The target is a bacterial Rieske domain-containing protein.

Target sequence: MSVDVGALDDFVVGEPRQLHVADKVLVGVRIDDEVFVLDDRCSHEEFPLSEGTVDLYSCEIECARHGAMFRLRDGEPMSLPATKPVGYYEVAIRDGRVEVFVP

Starting nanobody, numbered sequentially along its chain: QVQLQESGGGLVQAGGSLRLSCAVSGSIFRIYLLDWYRQAPGKQRELVASLDLYGRTDYADSVKGRFTITRDNAKNTVYLQMNSLKPEDTAVYYCHALARLSPRTNEAYDYWGQGTQVTVSS

The predicted pose of the binder on its target:
């Protein structure tokens, strides 16, 4: 199923945005005209990724608590202390609207 | 160029069955939705059945229990099995896809088939 989470233009490039989709708390990150959506919880300490920092060059998000990096395209951990991925969600941009598909 | 081609429509007596097919062709990175819509004369086009990329299905109340949407993953083909057909099912049935063409953008587009006529006589 899909949920409309807002206009693409409402996403500021490089600024994580917390999203509430069904019973999930997620983080959306815009880079150029793409939006990536992950679980908002770092897999190491469950700290909100939406409070972290985005590296536009590497397309990664850093957990603010321990500096663990996660790849935005698939949620894979890219640095310690994280060893497990965060959940990744498929996104469509349709007529300037961002839709998130949740299982 | 993405193309949707419906087939399987026709004339059938009430209580009968038909199976519609929709072949999706072209260069596609990801299909988010595959749906069937229908439009009867003088009416607005309505969603009949939907299938998302996670395999979740949804149906209009008027067809629930009688119609089944399925997908052949190997053929990029979606089907609508229509059982216990009624005269009010008479309409042009359209295949619809929401699809993303490239891994380098989330831009998704709606694609429509030309439609196939289903006529249910009483």
């Amino acid at each position: 199923m899909s949920v409309d989470v807002g206009a693409l233009d409402d996403f500021v490039v490089g600024e994580p945005r917390q999203l509430h989709v069904a019973d999930k708390v997620l983080v959306g990150v815009r880079i150029d005209d793409e939006v990536f959506v992950l679980d908002d919880r770092c897999s190491h300490e469950e700290f909100p990724l939406s409070e972290g920092t985005v590296d536009l060059y590497s397309c990664e998000i850093e957990c603010a608590r321990h500096g663990a990096m996660f790849r935005l395209r698939d949620g894979e951990p890219m640095s310690l202390p994280a060893t497990k991925p965060v959940g990744y969600y498929e996104v469509a941009i349709r007529d300037g609207r961002v839709e998130v598909f949740v299982p | 160029q993405v193309q949707l081609q419906e087939s399987g429509g026709g004339l059938v007596q009430a209580g009968g069955s038909l199976r519609l097919s929709c072949a999706v062709s072209g260069s596609i990175f990801r299909i988010y939705l595959l749906d069937w819509y229908r439009q009867a004369p003088g009416k607005q086009r309505e969603l009949v059945a939907s299938l998302d990329l996670y395999g979740r299905t949804d149906y209009a109340d008027s067809v629930k229990g009688r119609f089944t949407i399925t997908r052949d993953n190997a053929k990029n083909t979606v089907y609508l099995q229509m059982n216990s057909l009624k005269p009010e099912d008479t309409a042009v049935y359209y295949c619809h896809a929401l699809a993303r063409l490239s891994p380098r953008t989330n831009e998704a587009y709606d694609y429509w088939g030309q439609g196939t006529q289903v006529t249910v006589s009483s």

All structures here are computed, and binding is judged from those modelled interfaces rather than measured.

## Round 1: N106Q

With N106Q, in the binder's CDR3 loop, predicted binding is stronger, and the variant becomes the parent for further mutation. Asn106 lies against target Glu34 and Ile93, hydrogen-bonds to the backbone of Val35 and Val91, and pairs its own main chain with that of Ile93. Glutamine exchanges the Val91 hydrogen bond for packing against that residue and keeps the rest. Its extra methylene probably fills the site better while leaving an amide within reach of Val35.

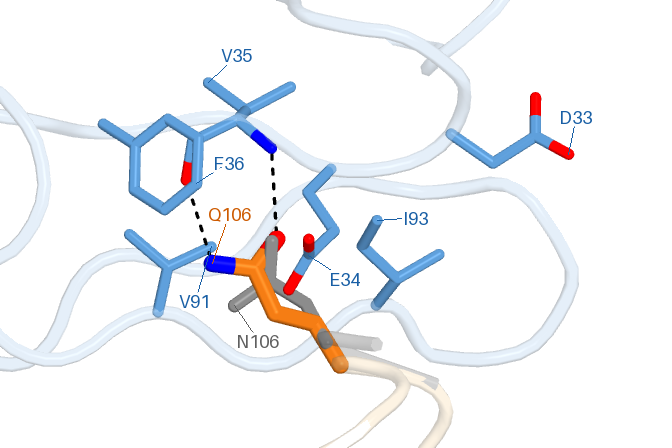
N106Q among target Glu34, Val35, Val91 and Ile93, with the old side chain gray, the new one orange and target residues blue. Only one of the repeated predictions is pictured each time, with dashes for its possible hydrogen bonds; only those that persist from model to model count as bonds in the text.

## Round 2: D52Y and L53R

Together, the CDR2 mutations D52Y and L53R make predicted binding far weaker, and neither is kept. In the parent, Asp52 hydrogen-bonds to the backbone of target Met1, while binder Leu53 rests on target Glu90 and Phe101. The variant cannot be placed reliably on the target. Two larger side chains may crowd this edge of the interface, but their effects cannot be separated.

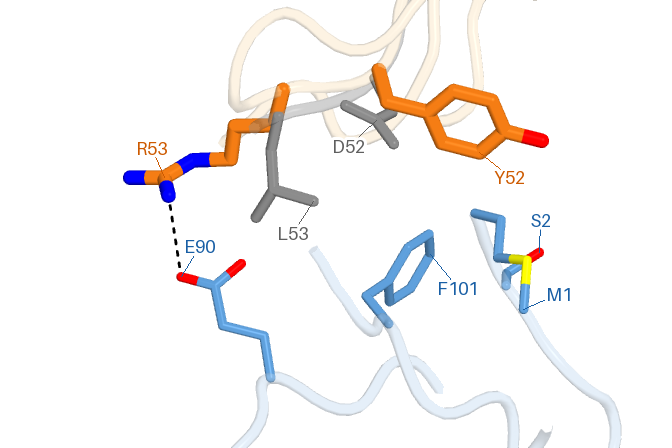
D52Y and L53R with target Met1, Ser2, Glu90 and Phe101.

## Round 3: A108Y

Predicted binding is much weaker after A108Y in CDR3, so the parent stands. Binder Ala108 makes a main-chain hydrogen bond to Ile93, in a target strand. With tyrosine, no dependable binding arrangement emerges. Backbone pairing requires the chains to approach closely, and an aromatic ring plausibly gets in the way.

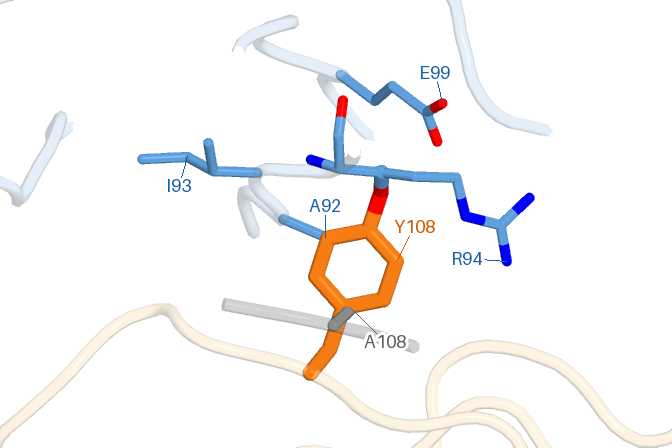
A108Y with target Ala92, Ile93, Arg94 and Glu99.

## Round 4: L53S

The single CDR2 mutation L53S gives weaker predicted binding and is dropped. Where leucine covers target Glu90 and Phe101, serine finds no lasting partner, and binder Tyr32 also stops packing against target Val91. A short polar side chain seems a poor substitute for hydrocarbon next to the target's phenyl ring.

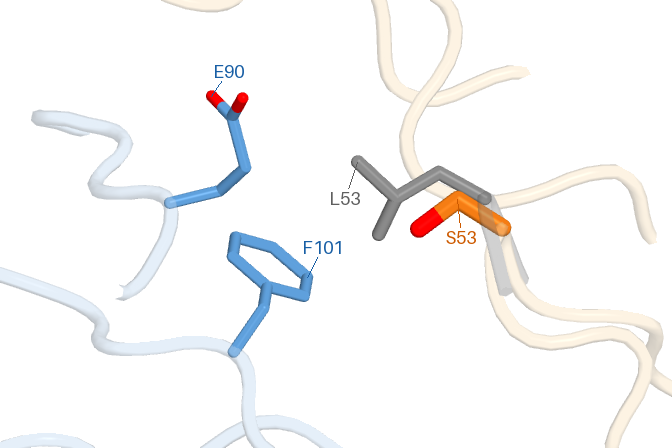
L53S near target Glu90 and Phe101.

## Round 5: L53P and A108Q

Combining L53P in CDR2 with A108Q in CDR3 leaves predicted binding far weaker, and the parent is retained. The modelled complex is too uncertain to show what replaces their contacts with target Glu90, Phe101 and Ile93. Proline could distort CDR2, and glutamine could obstruct the backbone pairing in CDR3; either or both may be responsible.

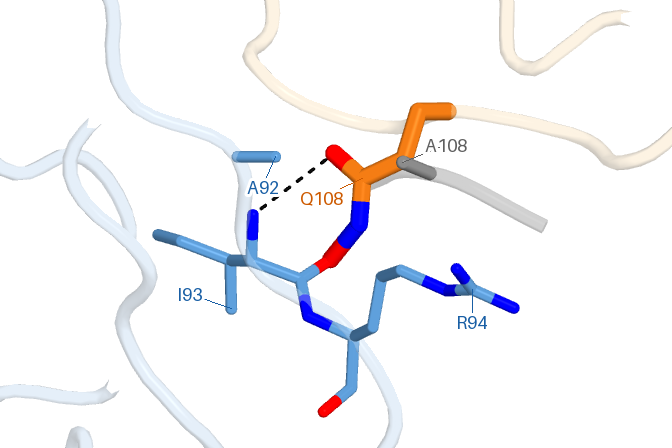
A108Q with target Ala92, Ile93 and Arg94.

## Round 6: Y32L

In CDR1, Y32L brings stronger predicted binding and joins N106Q in the parent. Tyr32 contacts target Val91, Ala92 and Phe101 and hydrogen-bonds to the Val91 backbone. Leucine gives up Val91 and sits against Glu90, Ala92 and Phe101. Nearby, binder Arg100 gains a salt bridge to target Glu90, while binder Arg30 ceases to pack against it. A compact hydrophobic residue appears sufficient for this patch, and it may leave room for an ion pair that outweighs the lost hydrogen bond.

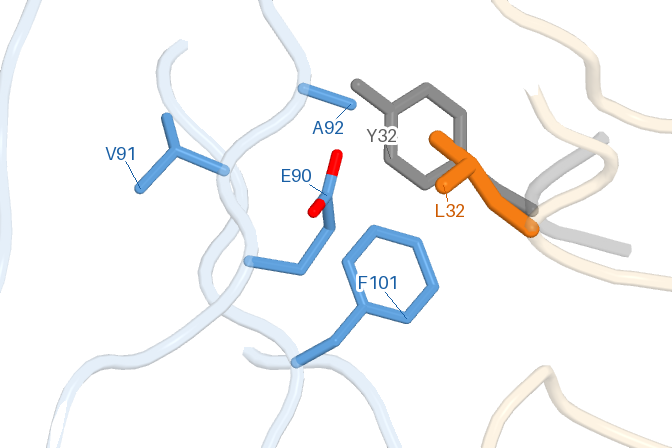
Y32L beside target Glu90, Val91, Ala92 and Phe101.

## Round 7: R56L and Q106I

Predicted binding becomes far weaker with R56L in CDR2 and Q106I in CDR3, and both are discarded. Leu56 touches target Met1 as arginine did. Binder Ile106, however, contacts only target Glu34 and Phe36, without the hydrogen bonds to Val35 and Ile93, and binder Ala108 loses its Ile93 bond too. New contacts, from binder Arg30 to target Glu90 and from binder Arg104 to target Arg73, do not compensate. Release of CDR3 from the strand is the likely problem, although neither mutation is tested alone.

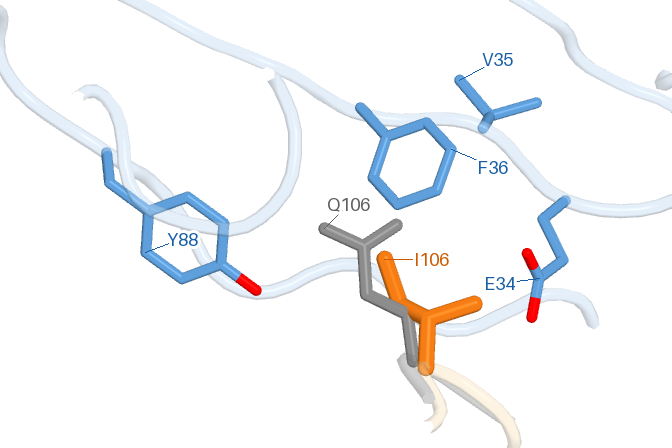
Q106I with target Glu34, Val35, Phe36 and Tyr88, the old binder superimposed on the new pose.

## Round 8: D52L

D52L, in CDR2, is predicted to bind more weakly and is not carried forward. Leucine still reaches target Met1, but offers packing in place of aspartate's hydrogen bond to the backbone. Binder Tyr54 also switches its hydrogen bond from the backbone of target Phe101 to that of Glu90, and binder Glu107 settles against target Ile93. The polar link at position 52 may help hold CDR2 in register.

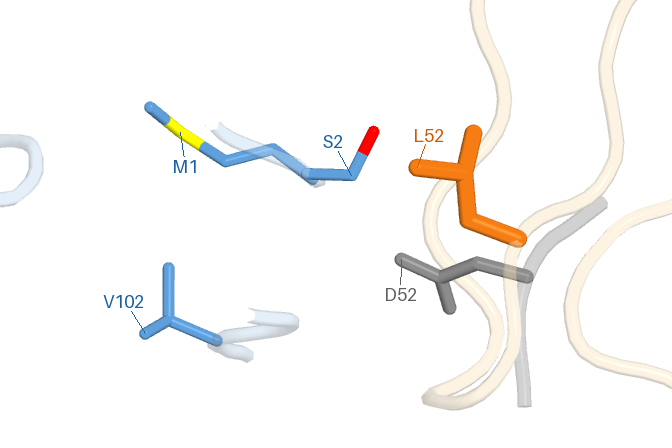
D52L near target Met1, Ser2 and Val102.

## Round 9: D110E

The CDR3 mutation D110E leaves predicted binding about the same, and the parent keeps aspartate. Both acids form a salt bridge with target Arg94. The long, flexible arginine can presumably meet a carboxylate at either distance.

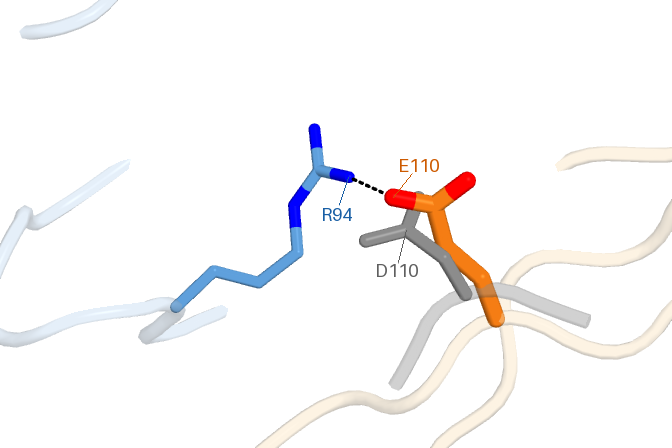
D110E with target Arg94.

## Round 10: E107F

Predicted binding hardly changes with E107F in CDR3, which is not adopted. Binder Glu107 only grazes target Ile93, whereas phenylalanine lies against both Asp33 and Ile93. There is evidently room for a ring, but the contacts do not explain why the added packing brings no gain.

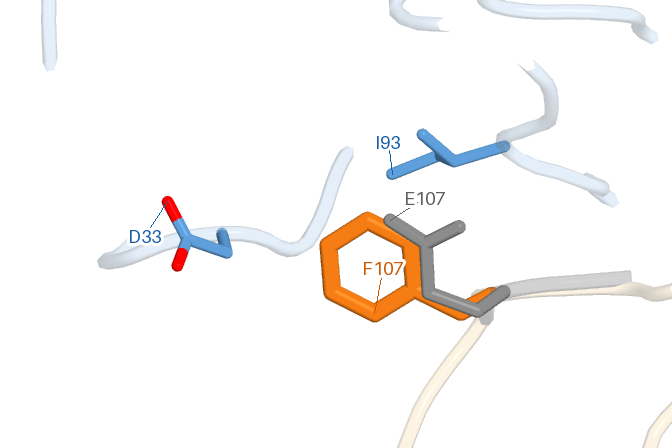
E107F beside target Asp33 and Ile93.

## Round 11: L53E

With L53E in CDR2, predicted binding is weaker, so leucine stays. Glutamate keeps contact with target Glu90 but loses Phe101, and it brings two negative charges close together. Binder Arg30 resumes packing against that target glutamate without restoring the balance. As with serine, lost hydrophobic contact is a likely cost, here probably joined by repulsion.

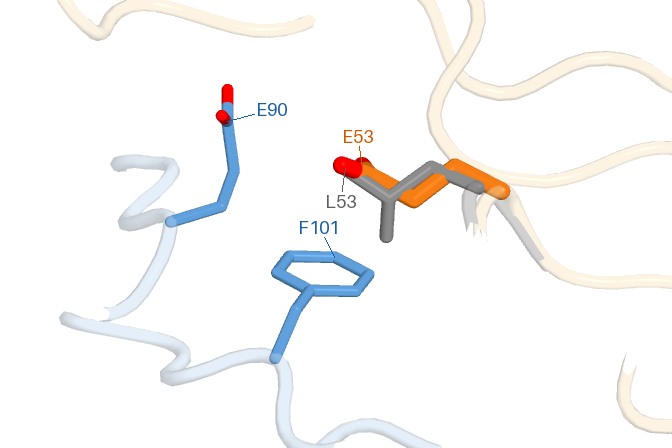
L53E near target Glu90 and Phe101.

## Round 12: Y54I and R100Y

Y54I in CDR2, paired with R100Y in CDR3, yields much weaker predicted binding, and the pair is set aside. The parent's Tyr54 spans target Phe101, Val102 and Pro103 and hydrogen-bonds to the Phe101 backbone; its Arg100 pairs with target Glu90. No trustworthy pose is found for the variant. Isoleucine lacks the ring and hydroxyl, and tyrosine lacks the positive charge, so either change could matter.

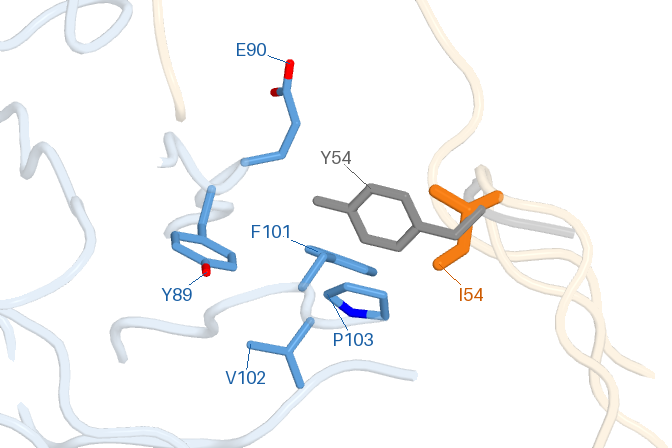
Y54I with target Glu90, Phe101, Val102 and Pro103.

## Round 13: A108M

A108M in CDR3 makes predicted binding far weaker, and alanine is retained. Methionine merely brushes target Glu90 and Val91, and the main-chain bond to Ile93 disappears. Binder Gln106 also loses its packing and backbone bond with target Ile93. New contacts elsewhere, including hydrogen bonds to target Glu34 and Val102, suggest a shifted binder. Taken with A108Y, this implies that even a flexible large side chain is hard to accommodate at position 108.

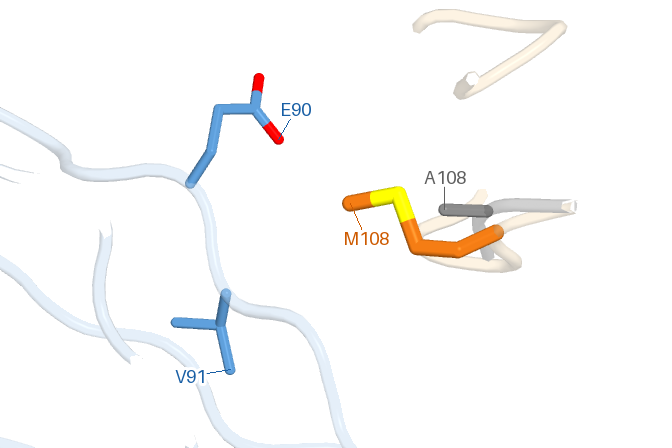
A108M with target Glu90 and Val91, the old binder overlaid on the new pose.

## Round 14: R104K

Exchanging one basic CDR3 residue for another, R104K has no appreciable effect on predicted binding, and the parent is unchanged. Either side chain makes only glancing contact with target Glu34, as expected of a position at the margin of the interface.

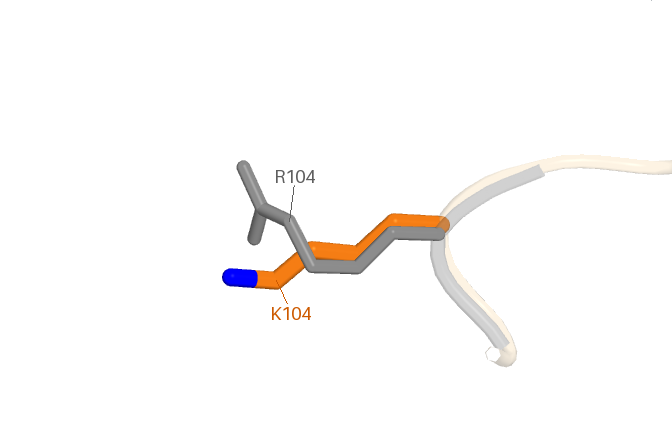
R104K, with no target residue near enough to be drawn.

## Round 15: E107I

After E107I in CDR3, predicted binding is much as before, and the mutation is not kept. Like glutamate, isoleucine scarcely reaches target Ile93. Together with E107F, this suggests that simply replacing the charge with hydrocarbon achieves little here.

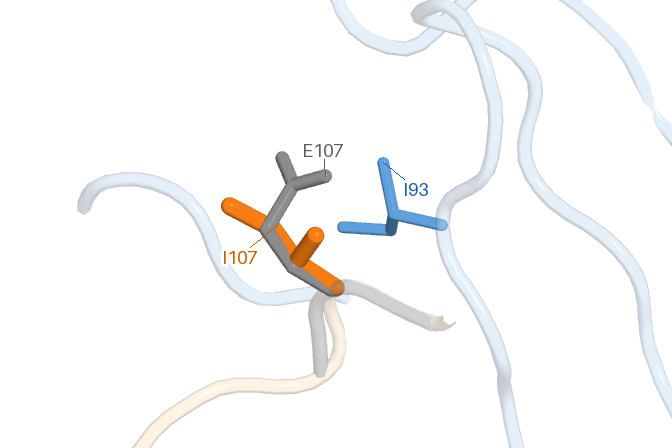
E107I near target Ile93.

## Round 16: R56S and E107Y

R56S in CDR2 and E107Y in CDR3 together give stronger predicted binding, and both enter the parent. Ser56 gives up arginine's contact with target Met1 and has no consistent partner. Binder Tyr107, replacing a marginal contact, lies against target Asp33 and Ile93 and hydrogen-bonds to Asp33. Binder Asp110 also gains packing against target Arg94. Since phenylalanine at 107 made similar contacts without benefit, the tyrosine hydroxyl is an attractive explanation, but a contribution from R56S cannot be excluded.

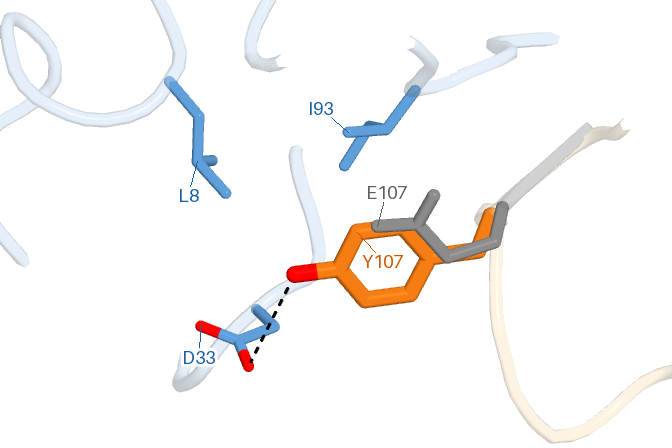
E107Y among target Leu8, Asp33 and Ile93.

## Round 17: Q106Y and D110Q

The CDR3 double mutant carrying Q106Y and D110Q is predicted to bind far more weakly and is dropped. Tyr106 abandons glutamine's bonds to target Val35 and Ile93, instead meeting Phe36, Arg73 and Tyr88 and hydrogen-bonding with Glu34 and Arg73. Binder Gln110 still touches target Arg94 and removes a like-charge approach to Asp95, but it cannot form the salt bridge.

Binder Leu32, Tyr54 and Tyr107 also lose contacts, while Arg30, Asp52 and Arg100 gain others. The whole interface seems to shift, and the cost cannot be assigned to one mutation.

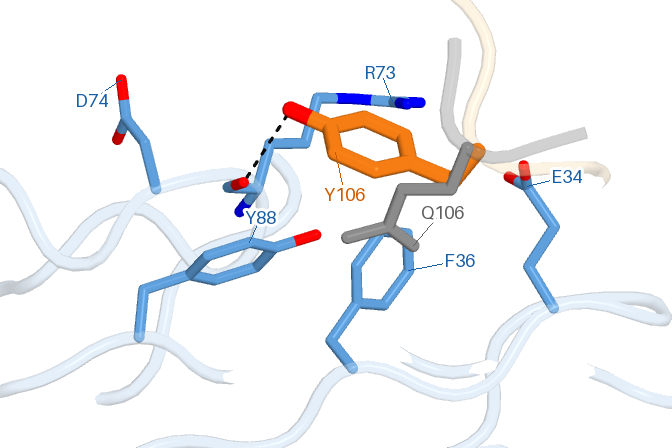
Q106Y with target Glu34, Phe36, Arg73 and Tyr88, the old binder laid onto the new pose.

## Round 18: Q106F

On its own, Q106F in CDR3 results in weaker predicted binding, and glutamine remains. The ring contacts target Glu34, Val35, Phe36, Val91 and Ile93, and the main-chain bond to Ile93 survives, but the hydrogen bond to Val35 is gone. Binder Arg30 also replaces Leu32 in packing against target Glu90. Broader contact apparently does not repay the loss of an amide that can satisfy the target's backbone.

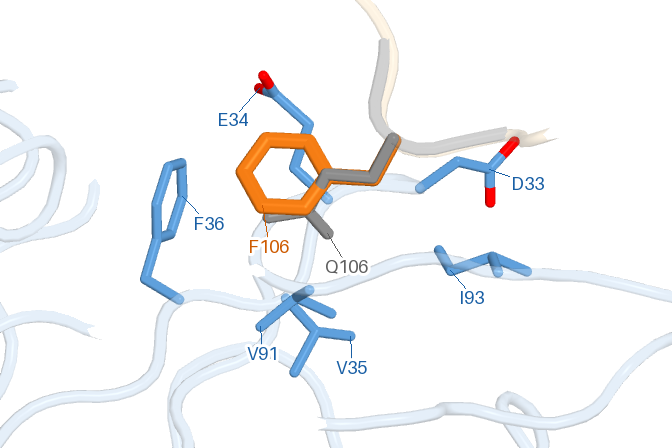
Q106F among target Glu34, Val35, Phe36, Val91 and Ile93.

## Round 19: Y54I and Q106W

Predicted binding is far weaker when Y54I in CDR2 accompanies Q106W in CDR3, and the parent stands. The variant's position is too uncertain for contacts to be assigned. Isoleucine may forfeit tyrosine's hold on target Phe101 through Pro103, and tryptophan may be too large for glutamine's site between target Val35 and Ile93. Their separate shares are unknown.

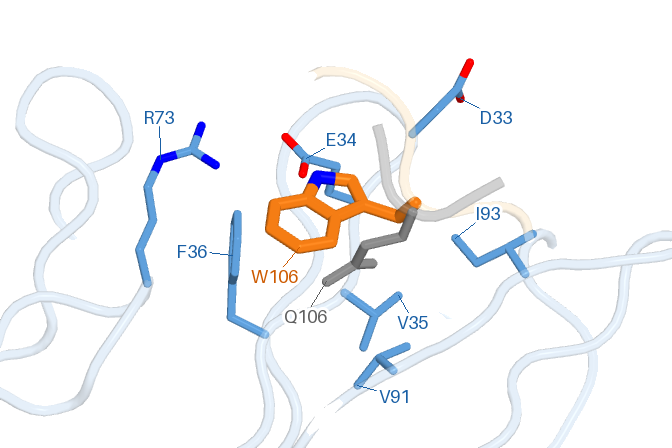
Q106W with target Glu34, Val35, Val91 and Ile93, the variant superimposed on the earlier design's pose.

## What the predictions favor

The best design is the parent from round 16, carrying Y32L, R56S, N106Q and E107Y. Its predicted binding is far stronger than that of the starting nanobody, and its interface is modelled with confidence.

Final sequence: QVQLQESGGGLVQAGGSLRLSCAVSGSIFRILLLDWYRQAPGKQRELVASLDLYGSTDYADSVKGRFTITRDNAKNTVYLQMNSLKPEDTAVYYCHALARLSPRTQYAYDYWGQGTQVTVSS

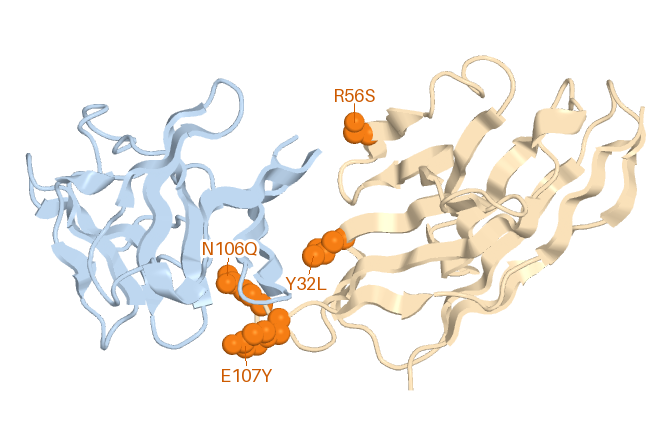
The whole final complex, with the target pale blue, the binder pale orange and the side chains that differ from the start as orange spheres.

Above all, the predictions favor a CDR3 whose backbone pairs with target Ile93 through binder positions 106 and 108. Position 108 should stay small, as alanine. At 106, glutamine is the best residue tried, combining packing with a hydrogen bond to the backbone of target Val35. Position 107 is more permissive: tyrosine can reach target Asp33, although its benefit is seen only alongside binder Ser56.

Around target Phe101, the models prefer leucines at binder positions 32 and 53. They also support keeping binder Asp52 for its bond to target Met1, and probably binder Tyr54, which is changed only in double mutants. The favored design matches the target's charges, with binder Arg30 and Arg100 facing target Glu90, and an acid of either length at 110 facing target Arg94.

The changes to avoid, on these predictions, are bulk at 108, an aromatic or purely hydrophobic side chain at 106, a small polar or acidic residue at 53, and loss of the hydrogen-bonding group at 52. Added packing is not expected to help when it costs a hydrogen bond that holds CDR2 or CDR3 against the target's backbone.